The binder covered a patch of loops and strands on a DUF4352 domain-containing protein from Varibaculum, a surface where hydrophobic side chains lay among many acidic ones. It was a 64-residue minibinder that reached the patch with two helices. All structures and binding changes described here were predictions of a computational model, not observations.

Target sequence: MRQADSRGGKAAAGDSKKSEKNADNSKLAIGKAVTLDNGLQVSVDSKTEKTDQVGDKYLLVTVTYINTGSEPVDYNEFDWKQTSDSGNMKDPEIPALDEEPLGDGSLKADGTVTGIVPVKPDAASISYFGNIIDKEAAATWLLK

Starting binder sequence: NNMPLLTEAQKPIRVRELLRERKAKIDEILDDAREYGLPLGETARKQREVKMYYKRLIDMILAQ

In silico complex, binder last:
Amino acid sequence: MRQADSRGGKAAAGDSKKSEKNADNSKLAIGKAVTLDNGLQVSVDSKTEKTDQVGDKYLLVTVTYINTGSEPVDYNEFDWKQTSDSGNMKDPEIPALDEEPLGDGSLKADGTVTGIVPVKPDAASISYFGNIIDKEAAATWLLK
Amino acid sequence: NNMPLLTEAQKPIRVRELLRERKAKIDEILDDAREYGLPLGETARKQREVKMYYKRLIDMILAQ
């Protein structure tokens, strides 16, 4: 009784579909939000081309976090990565701009933070990884 | 802080050098955190310290 109930029910919860979201989060359009398993809502709101103080061009991607969960969520601009048309994935750029990037912090329950993630002007997509060390994107937005 | 005086043509060159140095230091911090699973809070503090140090130097050059 204990063995069968335990293994059957718990094994099904551990299959590859356990963490699957109902929506395809790998090709989101700008303006779309996702709600992650921890209740964090993340969106890519807009993009703006900008030339920095030394003449180098960047694409400033505006992102918003809304913590609808019950626990604080840490955020960091390096939770995001950009991908080129050729599939090269890199950390965000750090330009010489007056506008400060998203940076880092802790977002309380019901809190909201909006910030920029600078990328290459020709970046094809931007992905959110949940934290600096996660190896799989939680969501990806197309920038082209 | 006593920064060398630069010509207007030298300023962007020096700023780009500082940006490359900052990037290399940030990359090292992130690589270490990912490879060794270092505490995320400490990693964020190191990033912030590097960014503040280089922002100060770059701002001083651009204000000359």

Mutant 1 combined P12A and R34P in helix 1. P12 had rested on target V54. R34, though near the target's positive K81, had formed a salt bridge with target D91, hydrogen-bonded to the I132 backbone and leaned on I133. After these changes, the binder was predicted to lose affinity relative to the starting design, and it could not be placed reliably. Proline lacks arginine's charge and distorts helices, which made R34P the likelier cause, though P12A was not tested alone.

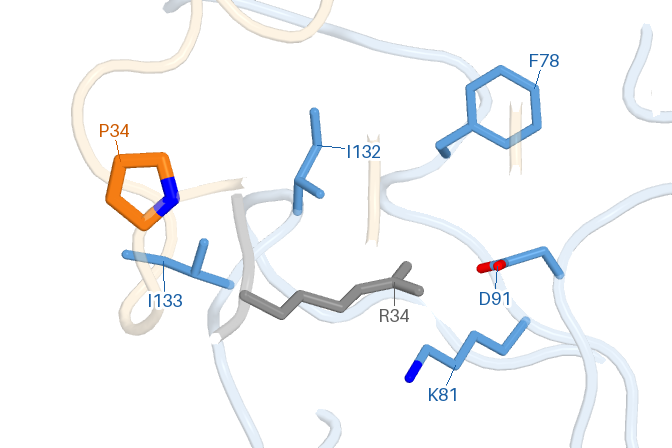
R34P overlaid on the earlier design's pose near target K81, D91, I132 and I133, with the old side chain gray, the new one orange and target residues blue. Only one of the repeated predictions is pictured each time, with dashes for its possible hydrogen bonds; the discussion ignores those that don't recur across predictions.

Mutant 2 made the single change R34E, reversing the charge that had paired with target D91. In silico, it lowered affinity, and the binder's position became uncertain. Glutamate might have suited target K81, but repulsion from D91 and loss of the backbone hydrogen bond probably mattered more.

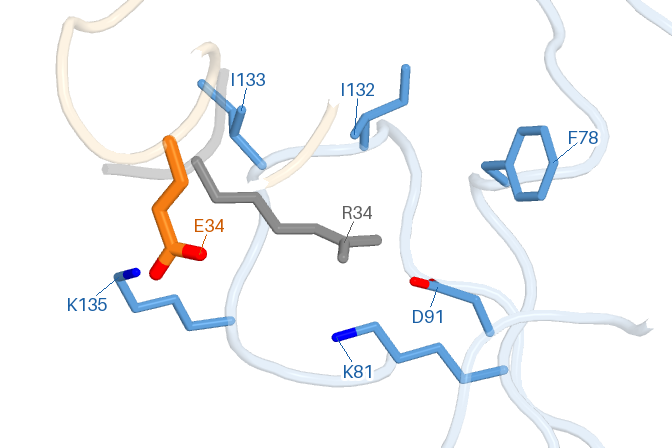
R34E overlaid on the earlier design's pose near target K81, D91, I132 and I133.

Mutant 3 carried I26L in helix 1 and L62I in helix 2. I26 had sat against target F78 and I94, and L62 against target Q53. The pair likely disfavored complex formation, and no dependable pose emerged. Both changes only moved a branch point, so side-chain shape seemed to matter at one site or both.

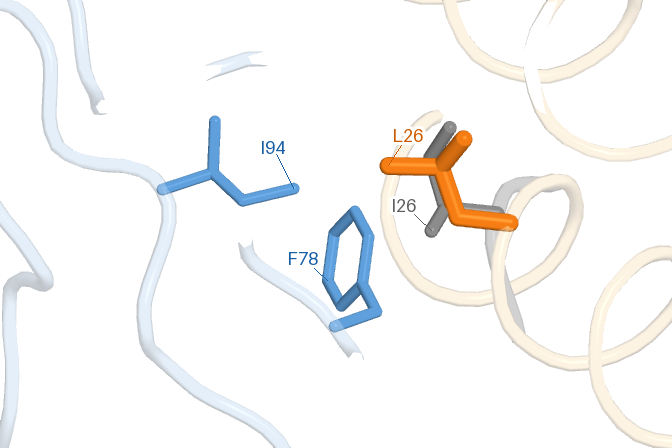
I26L beside target F78 and I94.

Mutant 4 joined L19Y in helix 1, where leucine had touched target A96, to A44V in helix 2, where alanine had touched target D104. The model predicted a loss in affinity and settled on no clear arrangement. Either larger side chain could have crowded the interface.

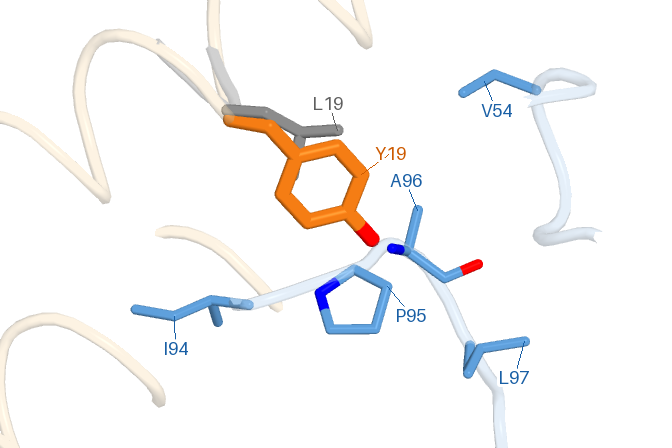
L19Y overlaid on the earlier design's pose near target I94, P95 and A96.

Mutant 5 introduced L38K in the loop between the helices, where leucine had made no lasting target contact. In silico, it raised affinity by a large margin, and this became the best design so far. K38 made no lasting contact either, so the contacts did not explain the gain. Lysine may have suited an exposed loop, or the acidic target's overall charge.

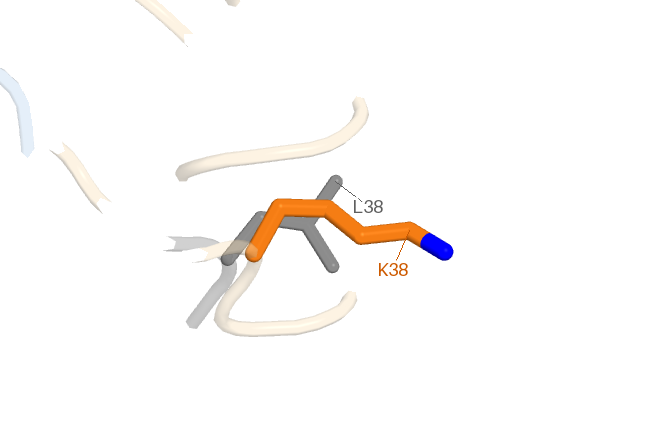
L38K, with no target residue close enough to be drawn.

Mutant 6 added L40E and R48T in helix 2 to that design. L40 had lain against target N131, and R48 had formed a salt bridge with target D104. Together they likely disfavored complex formation strongly. E40 kept N131 and gained packing and a backbone hydrogen bond with target I132, which binder T43 also reached, but it sat near the target's negative D79. T48 only hydrogen-bonded to D104. Charge repulsion may have outweighed the new contacts, though neither change was isolated.

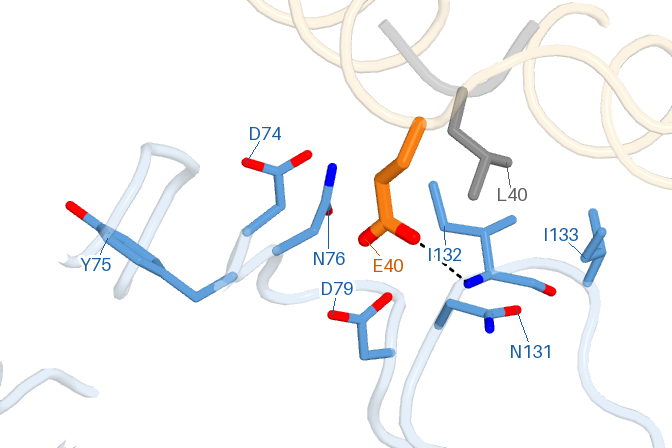
L40E near target D79, N131 and I132.

Mutant 7 paired L30I with L40M. L30, in helix 1, had nestled against target F78 and I132, and L40 against target N131. Predicted affinity fell far below that of the best design so far, with no trustworthy pose. Both sites stayed hydrophobic, which suggested that at least one needed leucine's shape.

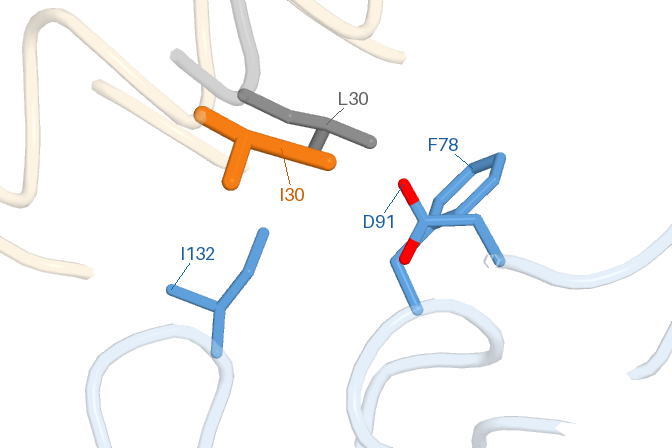
L30I near target F78, D91 and I132.

Mutant 8 made R16N and A44K. R16, in helix 1, had touched target V54, hydrogen-bonded to its backbone and paired with target D56, while A44 had abutted target D104. In silico, the changes sharply lowered affinity and left the binding mode unresolved. Lysine could in principle pair with D104 but may not have fitted in alanine's space. The effect of shortening R16 could not be separated out.

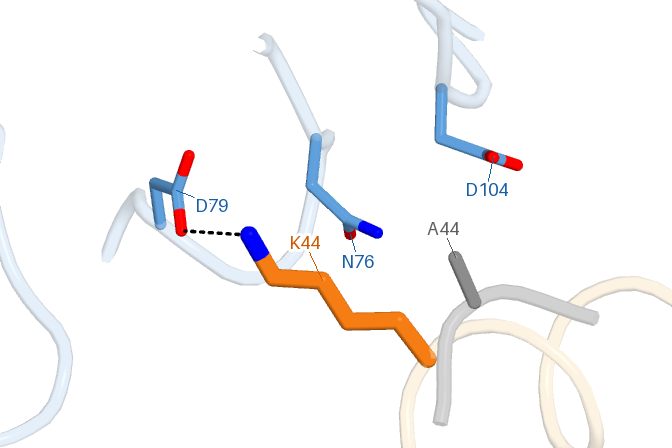
A44K near target N76, D79 and D104.

Mutant 9 combined R22W in helix 1 with K46L in helix 2. R22 had lain on target I94 and hydrogen-bonded to its backbone, while K46 had no steady partner on the target. The pair likely favored complex formation and was carried forward. W22 lost the hydrogen bond but stayed on I94, and L46 still made no steady contact. Binder L19 now also reached target I94 and P95, and binder K51 switched its salt bridge from target E77 to E100. A broader hydrophobic cover over I94 was a plausible reason, though L46 may have contributed.

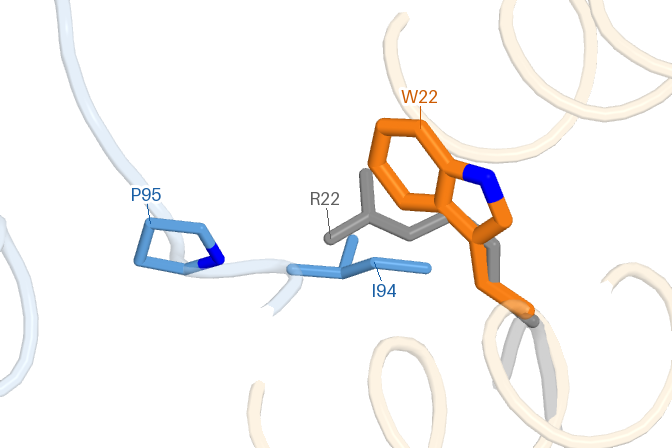
R22W beside target I94 and P95.

Mutant 10 carried R16Y and W22H, replacing the arginine that held target V54 and D56 and the tryptophan on target I94. A large loss in affinity was predicted, and the model could not position the binder with confidence. The smaller, more polar histidine may have covered I94 poorly, or tyrosine may have been too bulky beside V54.

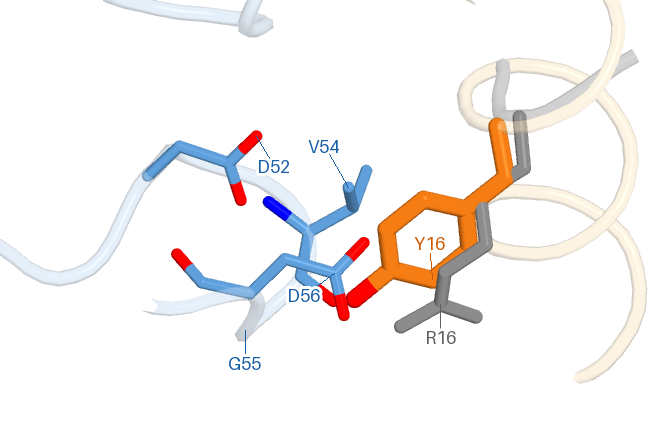
R16Y overlaid on the earlier design's pose near target V54 and D56.

Mutant 11 made R34K and L62S. R34 had engaged target D91, I132 and I133, and L62 had touched target Q53. In silico, affinity dropped steeply, with no reliable pose. Lysine kept the charge but perhaps could not span D91 and the I132 backbone as arginine's forked tip could. Serine's small size was another possible cause.

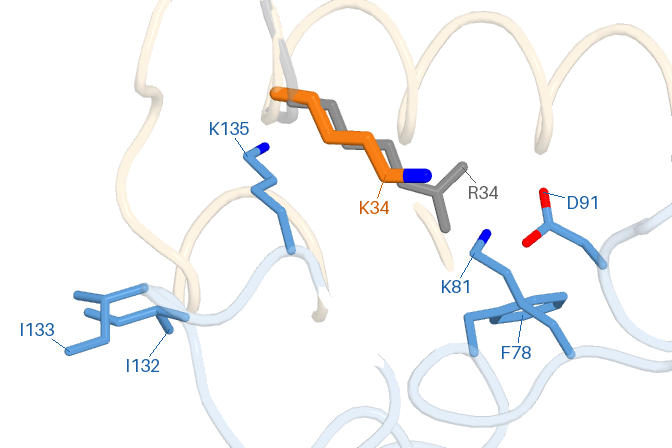
R34K near target K81, D91, I132 and I133.

Mutant 12 made only P12M, where proline had rested on target V54. It likely left complex formation about unaffected and was not kept. M12 also rested on V54, while binder L19 slipped off target P95. Either nonpolar side chain seemed adequate here.

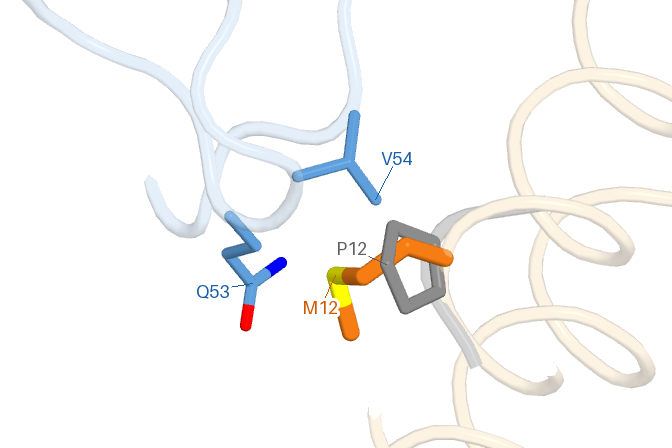
P12M beside target Q53 and V54.

Mutant 13 combined K23T in helix 1 with K51R in helix 2. K23 had lain against target I94, and K51 had paired with target E100. After these changes, the binder showed a predicted gain in affinity and became the best design so far. T23 only grazed I94. R51 kept the E100 salt bridge and added packing against target P101, while binder K55 lost its own bridge to E100. Arginine's broad, flat tip may have suited this acidic loop, but the credit could not be divided.

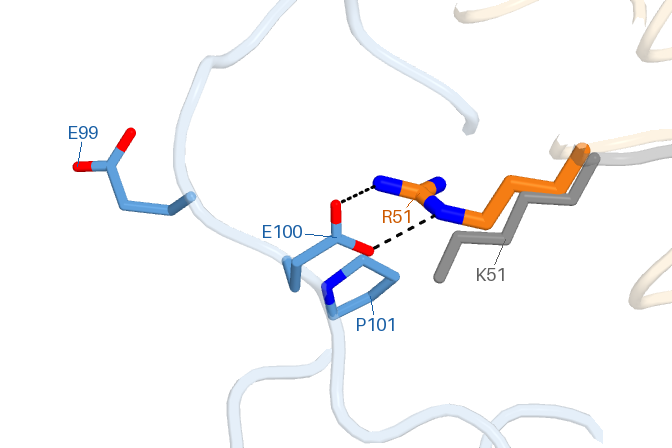
K51R near target E99, E100 and P101.

Mutant 14 carried R16E and L62M. R16 had bonded to target D56 and the V54 backbone, and L62 had touched target Q53. In silico, the pair barely altered affinity, and it was not adopted. E16 lost both bonds and put a like charge near D56, M62 stayed on Q53, and binder L19 lost target P95. Unless methionine compensated, the polar contacts of R16 were worth less than they looked.

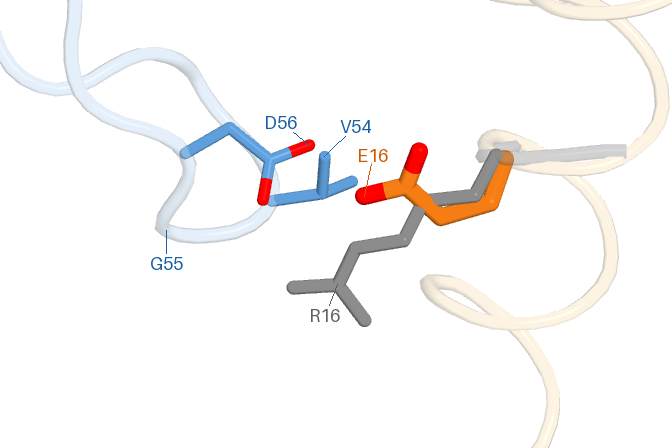
R16E near target V54, G55 and D56.

Mutant 15 made G41F and R48S in helix 2. G41 had no regular target contact, and R48 had paired with target D104. The changes likely left complex formation much as it was and were set aside. Neither new residue held on to the target, suggesting that the D104 salt bridge was dispensable.

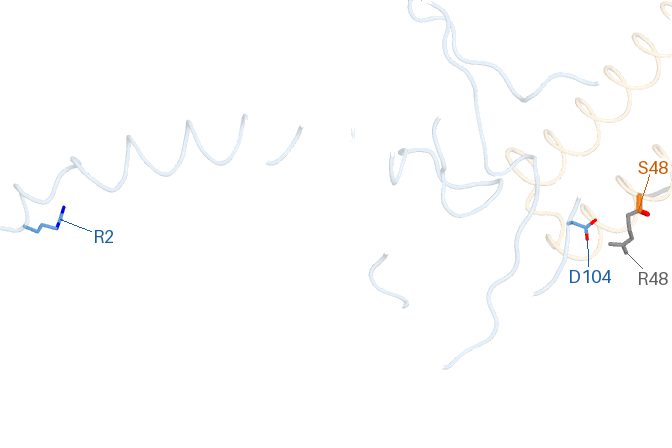
R48S near target R2 and D104.

Mutant 16 joined T23F, where threonine had brushed target I94, to R48N, at the arginine paired with target D104. The binder was predicted to lose affinity against the best design so far. F23 packed against I94 and N48 hydrogen-bonded to D104, so the contacts gave no clear explanation. Since serine had been tolerated at 48, the bulk of F23 was the likelier cause.

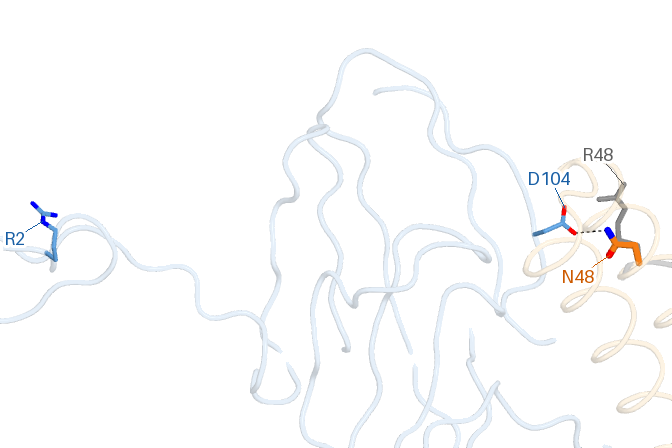
R48N near target R2 and D104.

Mutant 17 carried R16A and L30K. R16 had held target V54 and D56, and L30 had fitted against target F78, D91 and I132. In silico, affinity fell greatly and no convincing pose remained. Position 16 had accepted even glutamate, so suspicion fell on placing a charge between the hydrophobic F78 and I132.

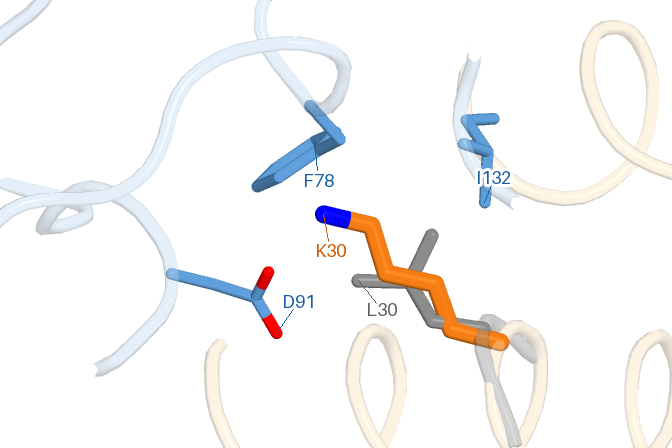
L30K overlaid on the earlier design's pose near target F78, D91 and I132.

Mutant 18 made W22R and T23K, restoring the starting residues where tryptophan had covered target I94 and threonine had skimmed it. This likely disfavored complex formation by a wide margin. R22 kept contact with I94 and regained its backbone hydrogen bond, but K23 found no steady partner. Binder L19 lost target I94 and P95, and binder R51 moved from target E100 to E77. Much of the rearrangement in mutant 9 was thus undone, suggesting that W22, perhaps with T23, supported it.

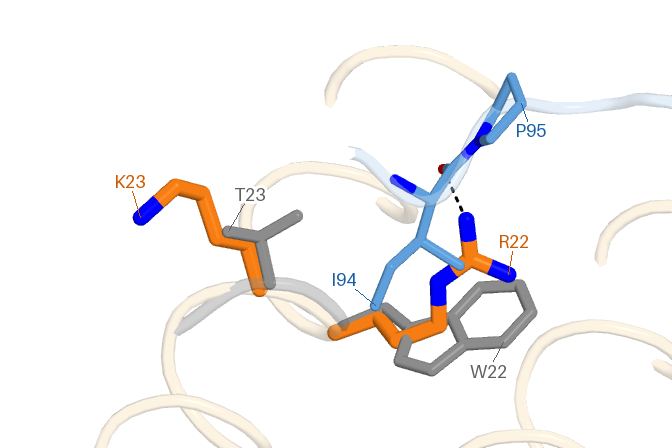
W22R and T23K beside target I94 and P95.

Mutant 19 made R48M alone, at the arginine bridged to target D104. Predicted affinity was on a par with the best design so far, and the change was not kept. M48 scarcely reached D104, the most direct evidence that this salt bridge added little.

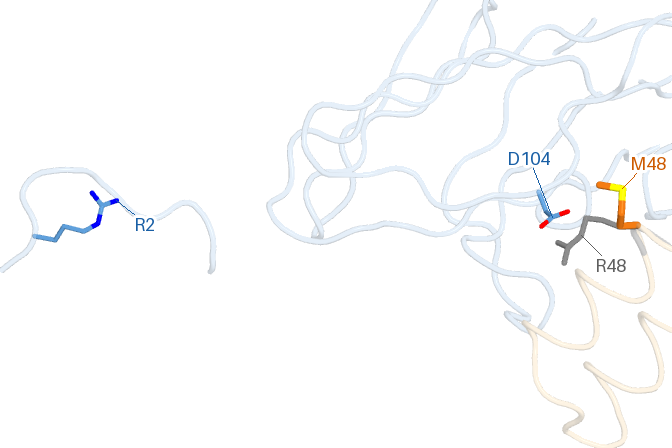
R48M near target R2 and D104.

The overall best was mutant 13, carrying R22W, K23T, L38K, K46L and K51R. Its modelled interface was confident, and its predicted affinity was far above that of the start.

Final binder sequence: NNMPLLTEAQKPIRVRELLREWTAKIDEILDDAREYGKPLGETARLQREVRMYYKRLIDMILAQ

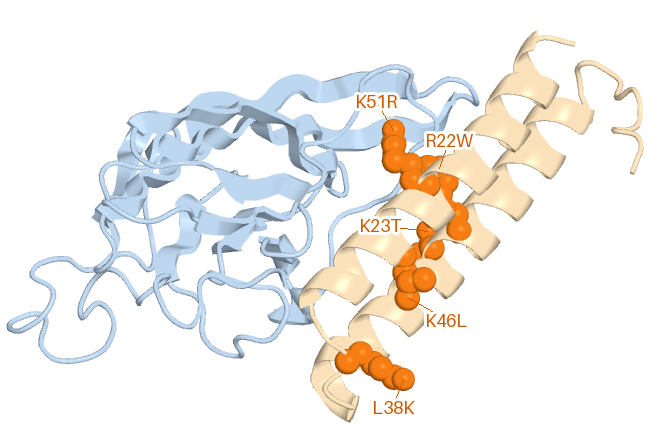
The whole final complex, with the target pale blue, the binder pale orange and side chains that differ from the start as orange spheres.

The predictions favored a hydrophobic face on helix 1, with binder L19 and W22 over the target's I94 to A96 loop, I26 against target F78 and I94, and L30 against target F78 and I132. They also favored arginine at binder 34, linking target D91 to the I132 backbone, and lysine in the loop at 38. Small residues at 23 and 44, leucine at 40 and arginine at 51, facing target E100 and P101, belonged to the preferred design too. Apart from positions 34 and 38, these preferences rested on paired changes.

Binder position 12 accepted proline or methionine, and the salt bridges from 16 and 48 appeared optional. The predictions argued against an acid at 34 and, less directly, against proline or lysine there, an acid at 40, a charge at 30, extra bulk at 19, 23 or 44, and even conservative swaps among the hydrophobic residues facing target F78.